The target is a lysozyme from Sphingomonadales.

Target sequence: MTDIRKPIFDAVRAAGKSGLFNDSAKITALDALLDDFGIPKSEPAVTDVTLKILLEIAKHEGIVPEAYKDSVGVWTWGIGVTNASGHQVYPRYKDNPQTLPYTLKVAVWLMRQKYLPPVLAAFEDCNLTENELGAALSFQYNTGGIARATWVKQVVAGQLAEARVSILNWNKPPEILGRRKAERDLFFDGKWAGDGKALVYGVAKPSYHPKGAVNTDITAAAREALKP

Starting nanobody sequence: QVQLQESGGGLVQAGGSLRLSCAASERISSFRRIGWFRQAPGREREFLAQISMKSGSTYYAESVKDRTTISRDNAKNTVYLEMNNLNADDTGIYFCAARRPGTGLRGFRWQYWGQGTQVTVSS

A model of the two together, with the target as the first chain:
């Protein structure tokens, strides 16, 4: 639902004189009354991982359905899951690749329990749309910095032009800048990078490093992962 | 109709302090946030401070955070701005602003504005 006030305006229009809202003063008056009643104009808030949000994050992150060693030797699986995440991935997924739906289901669990709460807290008294939540969650998943990020504080203060610039200050290592720009465009302009595809990696042996990425349509697996 | 009224402006000596008040025609708890801005002649309006009516959390512009406090008194239905160690660059019209809960970028815009109160800092 994108216009909470539309049903109210429709009801008043139906009950009132023909052409009532041709007079902009009447529109202004009703909007002012609805403002005073605390009835918002905006679409419903989104407070949970949606299909589009999952696809967006998976696009940026890639997926490794078999346990691998990251650059510092930590056993990792799925979308950045480790034993420290509260889900045992080693030795469970060593030499034991899992299905995409299951892998994404655990990723959704991690997003909900670890990454989503700080995002909601950072925007506590402002309702986010799906694209805004998706961008903020993608940022938090990559950086862990939502609570201290200047661009977030600027958004909450209504400094949107400044925030659009400041998000790009989160640019280490330099290779991440493309993702940061995509998150900027998603948050402020509603431009989703996700196209239902993500890189799915195998695992090289005996090194256990990721290898052989295949750009895979993950839409069906993602939809299955979001089922209760 | 929402009305915001600032008070407490006037002439202040450099190095001095100001305490501005923002009163609202309705309960301040009905807003999501209330904030303070200022505008020097010929310059764009500048954000100073804001406070959440839900949590009481505050946020300050970097340029003034070390000498500025925003606070509220629900019983008096008033939000205050205190600023210390004033200098000539602090001269301008100070505005109170408020916004209601909303969704999306529209929900971050400041919807209601007071008429402003002049603050002049003399050397």
């Amino acid at each position: 639902m994108t216009d909470i006030r539309k049903p109210i305006f429709d009801a008043v229009r139906a009950a009132g004189k023909s052409g009532l809202f041709n007079d902009s003063a009447k529109i202004t008056a009703l909007d002012a009354l609805l403002d005073d009643f605390g009835i918002p104009k905006s679409e419903p808030a989104v407070t949970d991982v949606t299909l589009k949000i999952l696809l967006e994050i998976a696009k940026h992150e890639g997926i490794v359905p078999e346990a691998y060693k990251d650059s510092v030797g930590v056993w990792t699986w799925g979308i950045g899951v480790t034993n420290a995440s509260g889900h045992q991935v080693y030795p469970r997924y060593k030499d034991n690749p899992q299905t995409l739906p299951y892998t994404l289901k655990v990723a959704v669990w991690l997003m909900r329990q670890k990454y989503l709460p700080p995002v909601l807290a950072a925007f506590e008294d402002c309702n986010l749309t799906e694209n805004e939540l998706g961008a903020a969650l993608s940022f938090q998943y990559n950086t862990g910095g939502i609570a201290r990020a200047t661009w977030v504080k600027q958004v909450v203060a209504g400094q949107l032009a400044e925030a659009r610039v400041s998000i790009l200050n989160w640019n280490k290592p330099p290779e991440i800048l493309g993702r940061r720009k995509a998150e900027r465009d998603l948050f402020f302009d509603g431009k989703w990078a996700g196209d239902g595809k993500a890189l799915v990696y195998g695992v090289a042996k005996p090194s256990y490093h990721p290898k052989g990425a295949v750009n895979t349509d993950i839409t069906a697996a993602a939809r299955e992962a979001l089922k209760p | 109709q929402v009305q915001l009224q600032e008070s407490g402006g006037g002439l202040v000596q450099a190095g001095g302090s100001l305490r501005l008040s923002c009163a609202a025609s309705e309960r301040i708890s009905s807003f999501r946030r209330i904030g303070w801005f200022r505008q020097a002649p010929g310059r764009e309006r500048e954000f100073l401070a804001q406070i959440s009516m839900k949590s009481g959390s505050t946020y300050y512009a970097e340029s003034v955070k070390d000498r500025t406090t925003i606070s509220r008194d629900n019983a008096k239905n008033t939000v205050y701005l205190e600023m210390n160690n004033l200098n000539a660059d602090d001269t301008g019209i100070y505005f109170c602003a408020a916004r209601r809960p909303g969704t999306g970028l529209r929900g971050f815009r400041w919807q209601y504005w007071g008429q402003g109160t002049q603050v002049t800092v003399s050397s």

All structures and binding outcomes described here are computed predictions, not measurements.

## Variant 1: S57D

The nanobody's S57, in CDR2, hydrogen-bonds to E124 in a loop of the target. With aspartate in its place, the variant scores below the starting design, which remains the current lead.

D57 finds no lasting partner, and nearby S55 also loses its bond to target E124. The likely cause is repulsion between the new negative charge and the glutamate.

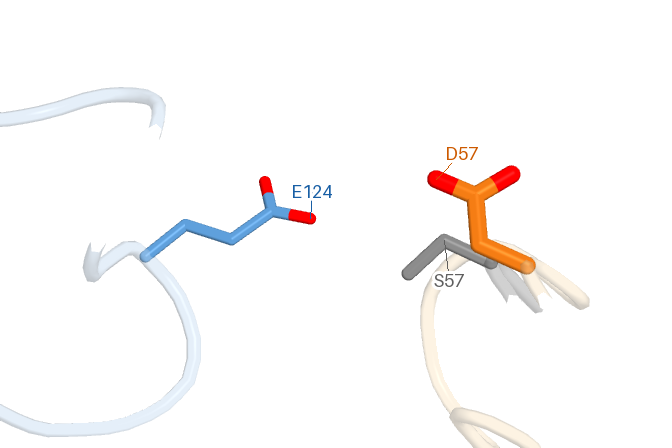
S57D beside target E124, with the old side chain in gray, the new one in orange and the target residue in blue. In every panel, a dashed line is a polar contact in that particular model; the text follows the consensus of the predictions, so the two can differ.

## Variant 2: G104D/Y112L

Both edits fall in CDR3, where G104 forms a backbone-to-backbone hydrogen bond with target N127 and Y112 has no regular contact with the target. The calculation strongly disfavors the pair.

The nanobody can no longer be placed reliably on the target. Adding a side chain at 104 may disrupt the backbone pairing, though Y112L could also contribute.

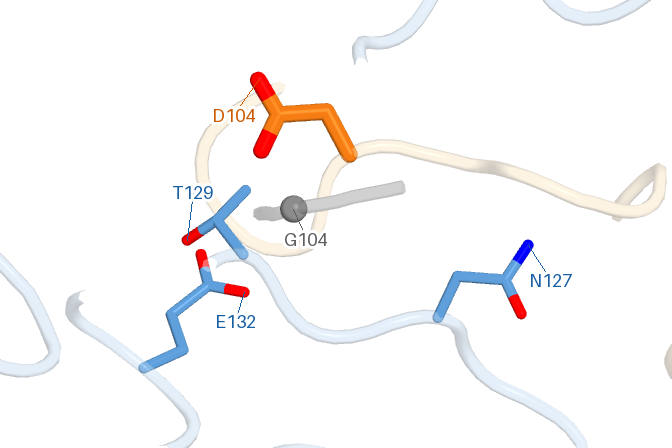
G104D, overlaid on the current lead's pose, with target N127, T129 and E132.

## Variant 3: G104L/R106V

Here G104, the partner of target N127, becomes leucine. Valine replaces CDR3's R106, which rests against target K41 and hydrogen-bonds to its backbone. This variant scores far below the current lead.

Again no trustworthy binding geometry emerges. An acidic and a hydrophobic replacement for G104 have now both accompanied large losses, which casts suspicion on removing the glycine, although neither edit came alone.

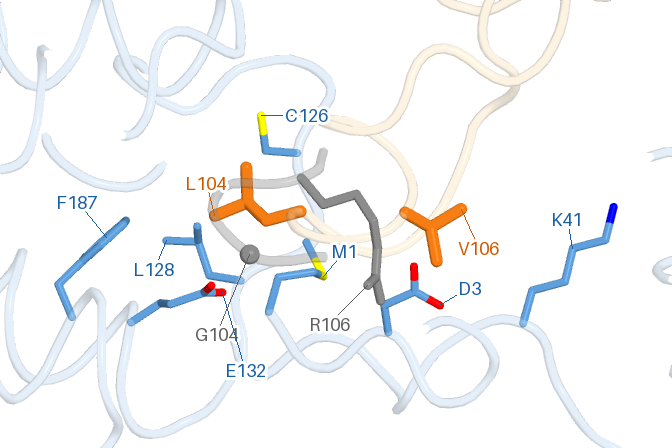
G104L/R106V among target residues including K41, C126, L128 and E132.

## Variant 4: W110M

In CDR3, W110 donates a hydrogen bond to the backbone of target A157. Methionine is slimmer and more flexible, and its side chain has no such donor. The edit is favored by the calculation and joins the current lead.

M110 has no persistent contact with the target, but the nanobody's Q50 now bonds to the A157 backbone. Meanwhile, framework residue F47 loses touch with target A157, and CDR1's R32 loses its bond to the target D125 backbone. Removing the bulky ring may let the interface settle differently, but these exchanges do not clearly explain the gain.

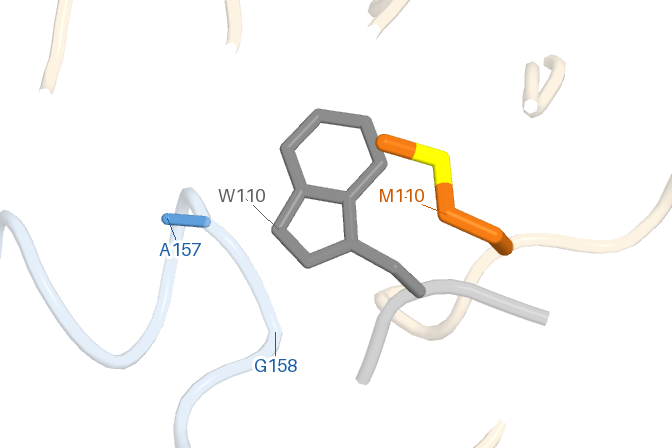
W110M next to target A157 and G158.

## Variant 5: I28L/I34V/F108Y

I28 and I34, in CDR1, do not consistently touch the target, while F108 in CDR3 lies against target C126, L128 and V155. The variant scores above the current lead, and all three edits are carried forward.

Y108 keeps the contacts with C126 and V155, and adds hydrogen bonds to target E132 and the N127 backbone. Elsewhere, the nanobody's S52 gains a bond to target D125, while its R32 loses one to the target E124 backbone. Tyrosine plausibly suits this site because it retains the ring and offers a hydroxyl to polar neighbors, but its effect cannot be separated from the CDR1 edits.

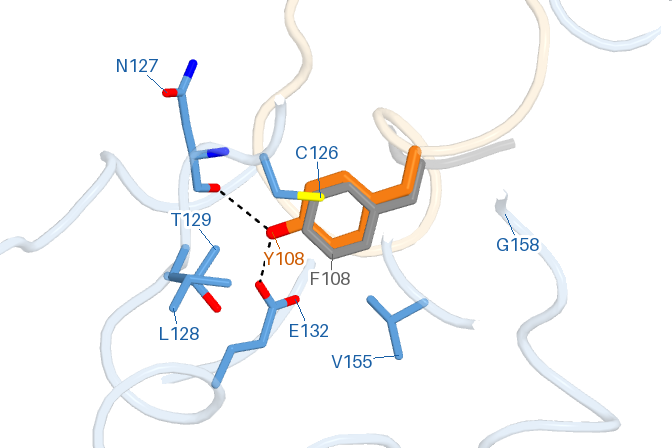
F108Y with nearby target residues, including C126, N127, E132 and V155.

## Variant 6: Y59D/G104R/Y108A

Y59 in CDR2 leans on K153 and A157 in a target helix. In CDR3, G104 pairs with target N127, and Y108 engages target C126, N127, E132 and V155. Replacing all three is heavily disfavored.

The calculation yields no dependable arrangement of the complex. Stripping away two aromatic rings while putting a long side chain at 104 probably harms several parts of the interface at once.

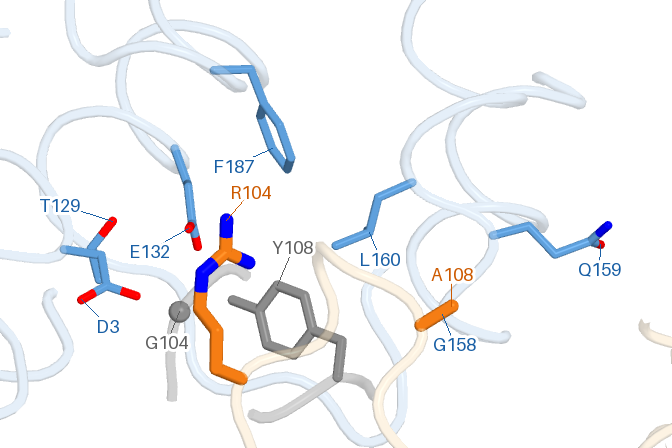
Y108A and G104R, superimposed on the current lead's pose, near target T129, E132, L160 and F187.

## Variant 7: F31L/M53L

Leucine replaces both F31 in CDR1 and M53 in CDR2, neither of which maintains contact with the target. The calculation favors this variant, making it the current lead.

The leucines also stay out of the interface, but other contacts change. The nanobody's R33 gains a salt bridge to target E124, P101 settles against target D125, and G102 pairs with the D125 backbone. Its Q50 and S52 lose their bonds to target A157 and D125, respectively. The benefit looks indirect, perhaps coming from a small adjustment in how the binding loops sit.

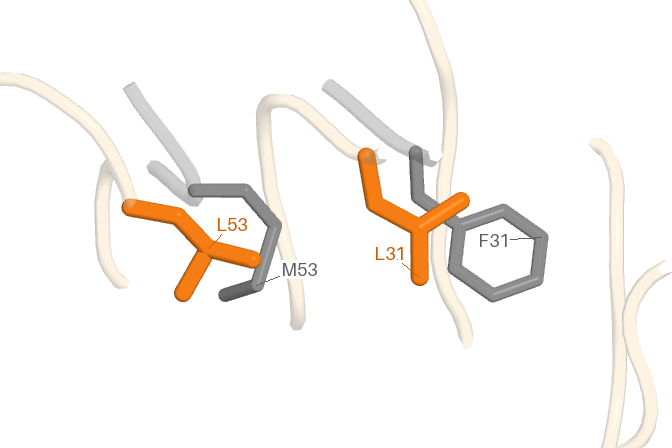
F31L/M53L, with no target residue near enough to be shown.

## Variant 8: G104L

This time the nanobody's G104, still paired with the backbone of target N127, is the only residue edited. The result scores far below the current lead.

The nanobody shifts, and L104 meets target K41 instead of N127. CDR3's R99 loses its bonds to the backbones of target D125 and V156, and new contacts, including a salt bridge from R106 to target E132, do not compensate. G104L alone is thus enough for a large predicted loss, probably because the close backbone approach needs glycine's small size or flexibility.

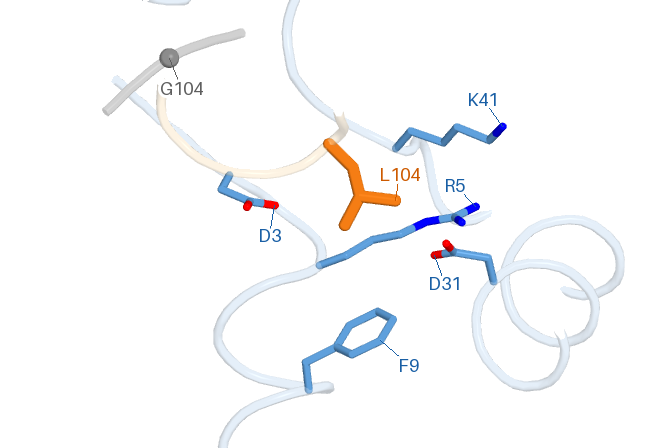
G104L near target D3, R5, F9, D31 and K41, with the current lead overlaid on the new pose.

## Variant 9: G102K

Another CDR3 glycine, G102, hydrogen-bonds through its backbone to the backbones of target D125 and N127. Lysine here is strongly disfavored by the calculation.

The binding geometry changes, leaving K102 only grazing D125, and the nanobody's R33 loses its salt bridge to that same residue. This stretch of CDR3 seems to lie too close to the target loop to accommodate a long side chain.

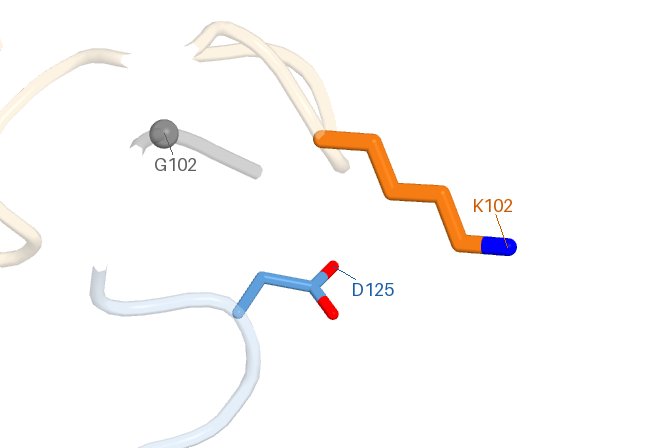
G102K and target D125, with the current lead superimposed on the new pose.

## Variant 10: R99L/R109F

Two CDR3 arginines become hydrophobic residues. R99 bonds to the backbones of target D125 and V156, whereas R109 just brushes target G158 and L160. The variant scores far below the current lead.

No convincing placement on the target remains. Leucine cannot supply arginine's side-chain hydrogen bonds, so R99L is the likelier cause, though the edits are not tested separately.

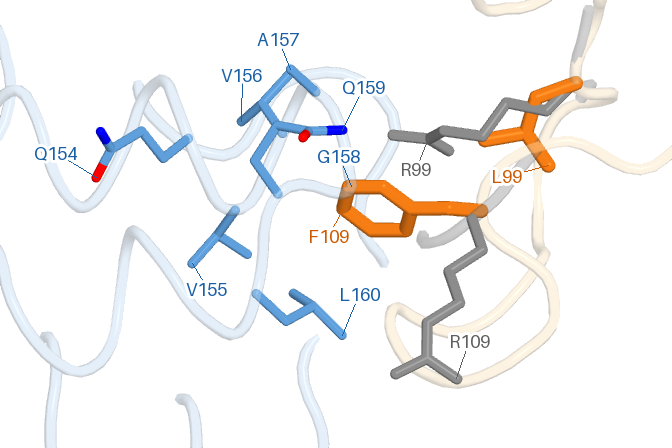
R99L/R109F, overlaid on the current lead's pose, beside target Q154 through L160.

## Variant 11: R106G

In the current lead, CDR3's R106 no longer has a stable partner on the target. Trimming it to glycine leaves the variant scoring about level, and the edit is not kept.

G106 is similarly unengaged, and the nanobody's G102 picks up a further bond to target N127. The arginine side chain appears dispensable in this setting.

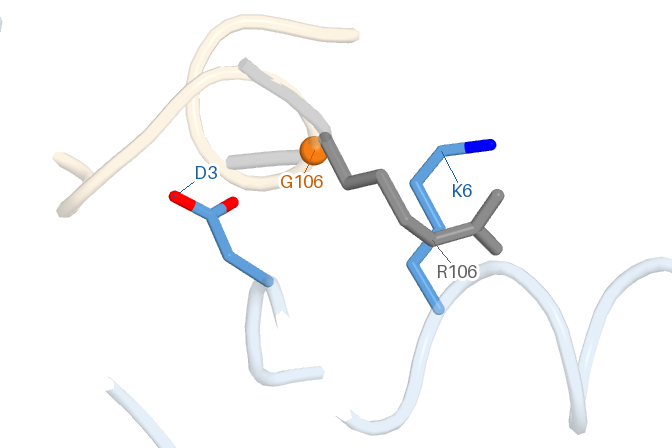
R106G near target D3 and K6, with the current lead aligned to the new pose.

## Variant 12: R33H/Q50I/R106Y

R33 in CDR1 forms salt bridges with target E124 and D125 and touches V156. Q50 in CDR2 sits against target A157, while R106 has no regular partner. Together, the edits are disfavored by a wide margin.

The nanobody moves, and H33 manages only a bond to the E124 backbone. I50 skims target V156 and A157, and Y106 stays unengaged. Histidine is shorter than arginine and mostly neutral, so the lost salt bridges are a plausible main cause.

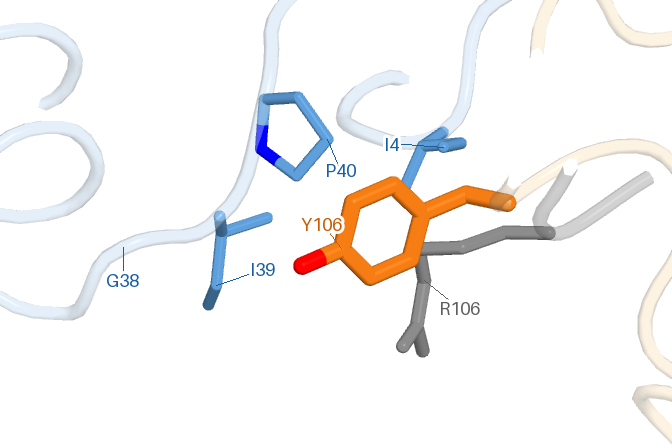
R106Y with target I4, G38, I39 and P40.

## Variant 13: T103S/L105I/R109Q

In CDR3, T103 touches target A45 and N127, and R109 lightly contacts target G158 and L160. L105 nestles against target L160, F187, F188 and E132, bonding to the last through its own backbone. This combination scores far below the current lead.

S103 now bonds to the target E43 backbone, I105 keeps most of leucine's contacts, and Q109 rests on L160. Hydrogen bonds appear elsewhere, but the nanobody's F47, Y59 and P101 each lose some packing. A poorer fit is possible, though the contacts do not account for so large a drop.

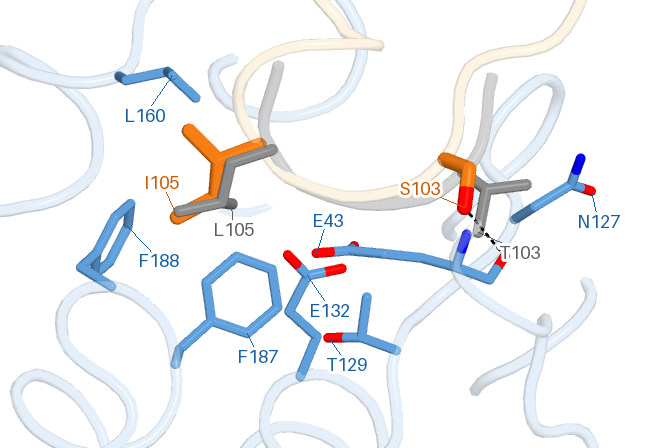
L105I and T103S with target residues including E43, N127, E132, L160, F187 and F188.

## Variant 14: P101R/G104Q

CDR3's P101 lies against target D125, and G104 pairs with target N127. The calculation sharply disfavors replacing them with arginine and glutamine.

In the displaced complex, R101 holds no contact, Q104 hardly reaches N127, and the nanobody's R33 loses its salt bridges to target E124 and D125. The result fits a need for glycine at 104, and losing proline's rigidity may add to the damage.

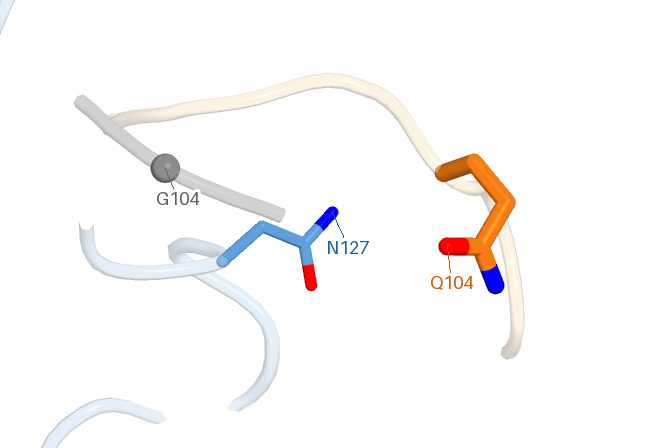
G104Q beside target N127, with the current lead overlaid on the new pose.

## Variant 15: Q50L/S52H/Y108V

In CDR2, Q50 touches target A157 and S52 bonds to target E124. In CDR3, Y108 combines ring packing with bonds to target N127 and E132. The variant scores far below the current lead.

The nanobody repositions, with L50 still on A157 and H52 bonding to target D125. V108 touches target C126, G158 and L160 but makes none of tyrosine's hydrogen bonds. Their loss probably matters, as may that of the salt bridge from R33 to target E124, but no single edit can be blamed.

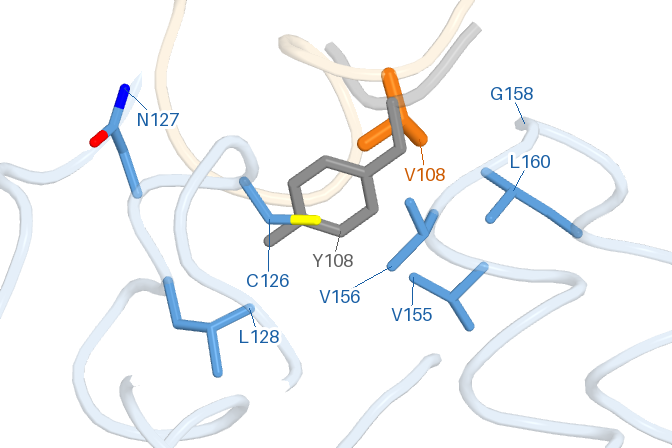
Y108V among target residues including C126, N127, V155, G158 and L160.

## Variant 16: K54R/S57N

These CDR2 edits change K54, which has no consistent target contact, and S57, which now only grazes target E124. The pair is strongly disfavored.

R54 remains unengaged, while N57 gains a hydrogen bond to E124. Other bonds form too, yet the nanobody's Y59 comes away from target K153 and Q154, and its R33 from target V156. Packing against that helix may be worth more than the added bonds, although the size of the loss is hard to explain.

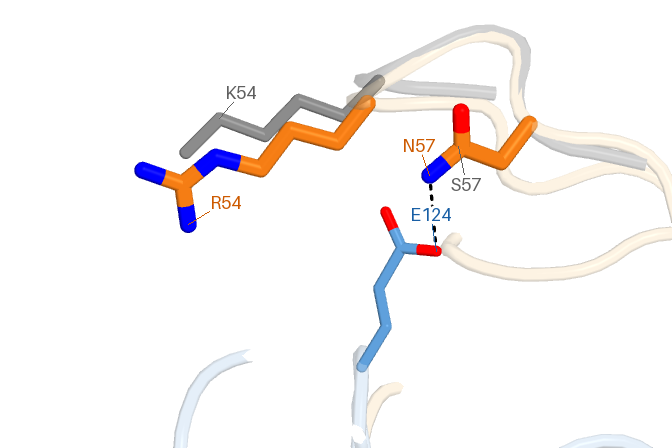
K54R/S57N and target E124, with the current lead aligned to the new pose.

## Variant 17: R99Y/L105I/Y108L

All three positions are in CDR3. R99 bonds to the target D125 and V156 backbones, L105 sits against target L160, F187 and F188, and Y108 bonds to target N127 and E132. The edited nanobody scores far below the current lead.

The complex rearranges. Y99 retains only the V156 bond, I105 loses L160 and F188, and L108 touches target C126 and V156 without hydrogen bonding. The drop likely reflects several anchors weakening together.

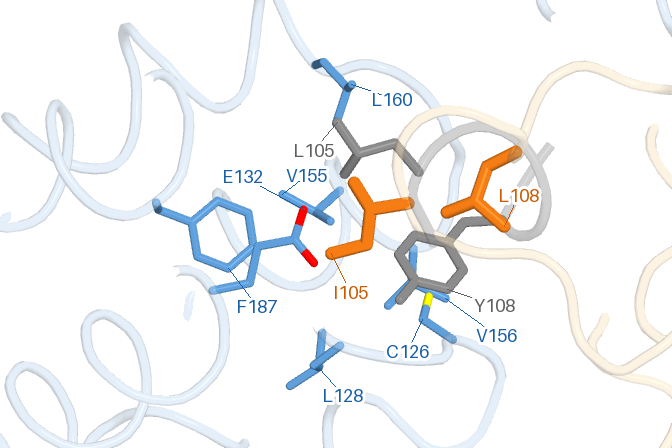
L105I and Y108L with target residues including C126, E132, V155, V156 and F187.

## The final design

The best design is variant 7, which carries I28L/F31L/I34V/M53L/F108Y/W110M. It scores far above the starting nanobody, and its interface is predicted with confidence.

Final sequence: QVQLQESGGGLVQAGGSLRLSCAASERLSSLRRVGWFRQAPGREREFLAQISLKSGSTYYAESVKDRTTISRDNAKNTVYLEMNNLNADDTGIYFCAARRPGTGLRGYRMQYWGQGTQVTVSS

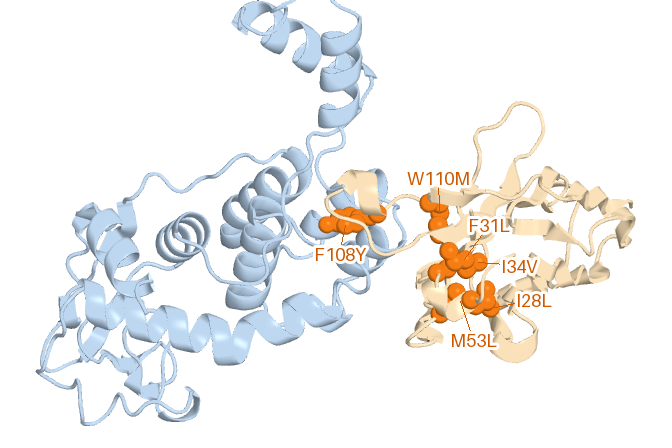
The final complex, with the target in pale blue, the nanobody in pale orange and the side chains changed from the start as orange spheres.

## What this target wants from a binder

The predictions favor a CDR3 that runs backbone to backbone along the target loop at D125 and N127, with glycines at binder positions 102 and 104. Beside them, they favor leucine at 105 for the hydrophobic patch of target L160, F187 and F188, and tyrosine at 108 for ring packing plus hydrogen bonds to target N127 and E132.

The target's acidic E124 and D125 are best met by positive charge and hydrogen-bond donors: the binder's R33 for salt bridges, R99 for backbone bonds, and small serines in CDR2. Aromatic binder residues Y59 and F47 cover the target surface around K153, A157 and Q159. Most of these side-chain preferences are inferred from contacts and combined edits, so they are less certain than the case for the glycines.

The calculations argue against adding bulk at 102 or 104, placing an acid near target E124, or trading established packing for extra hydrogen bonds. They leave more room at positions with little direct contact, where the favored design has hydrophobic replacements at 28, 31, 34, 53 and 110, though even mild-looking edits at the rim, such as K54R/S57N, can be costly.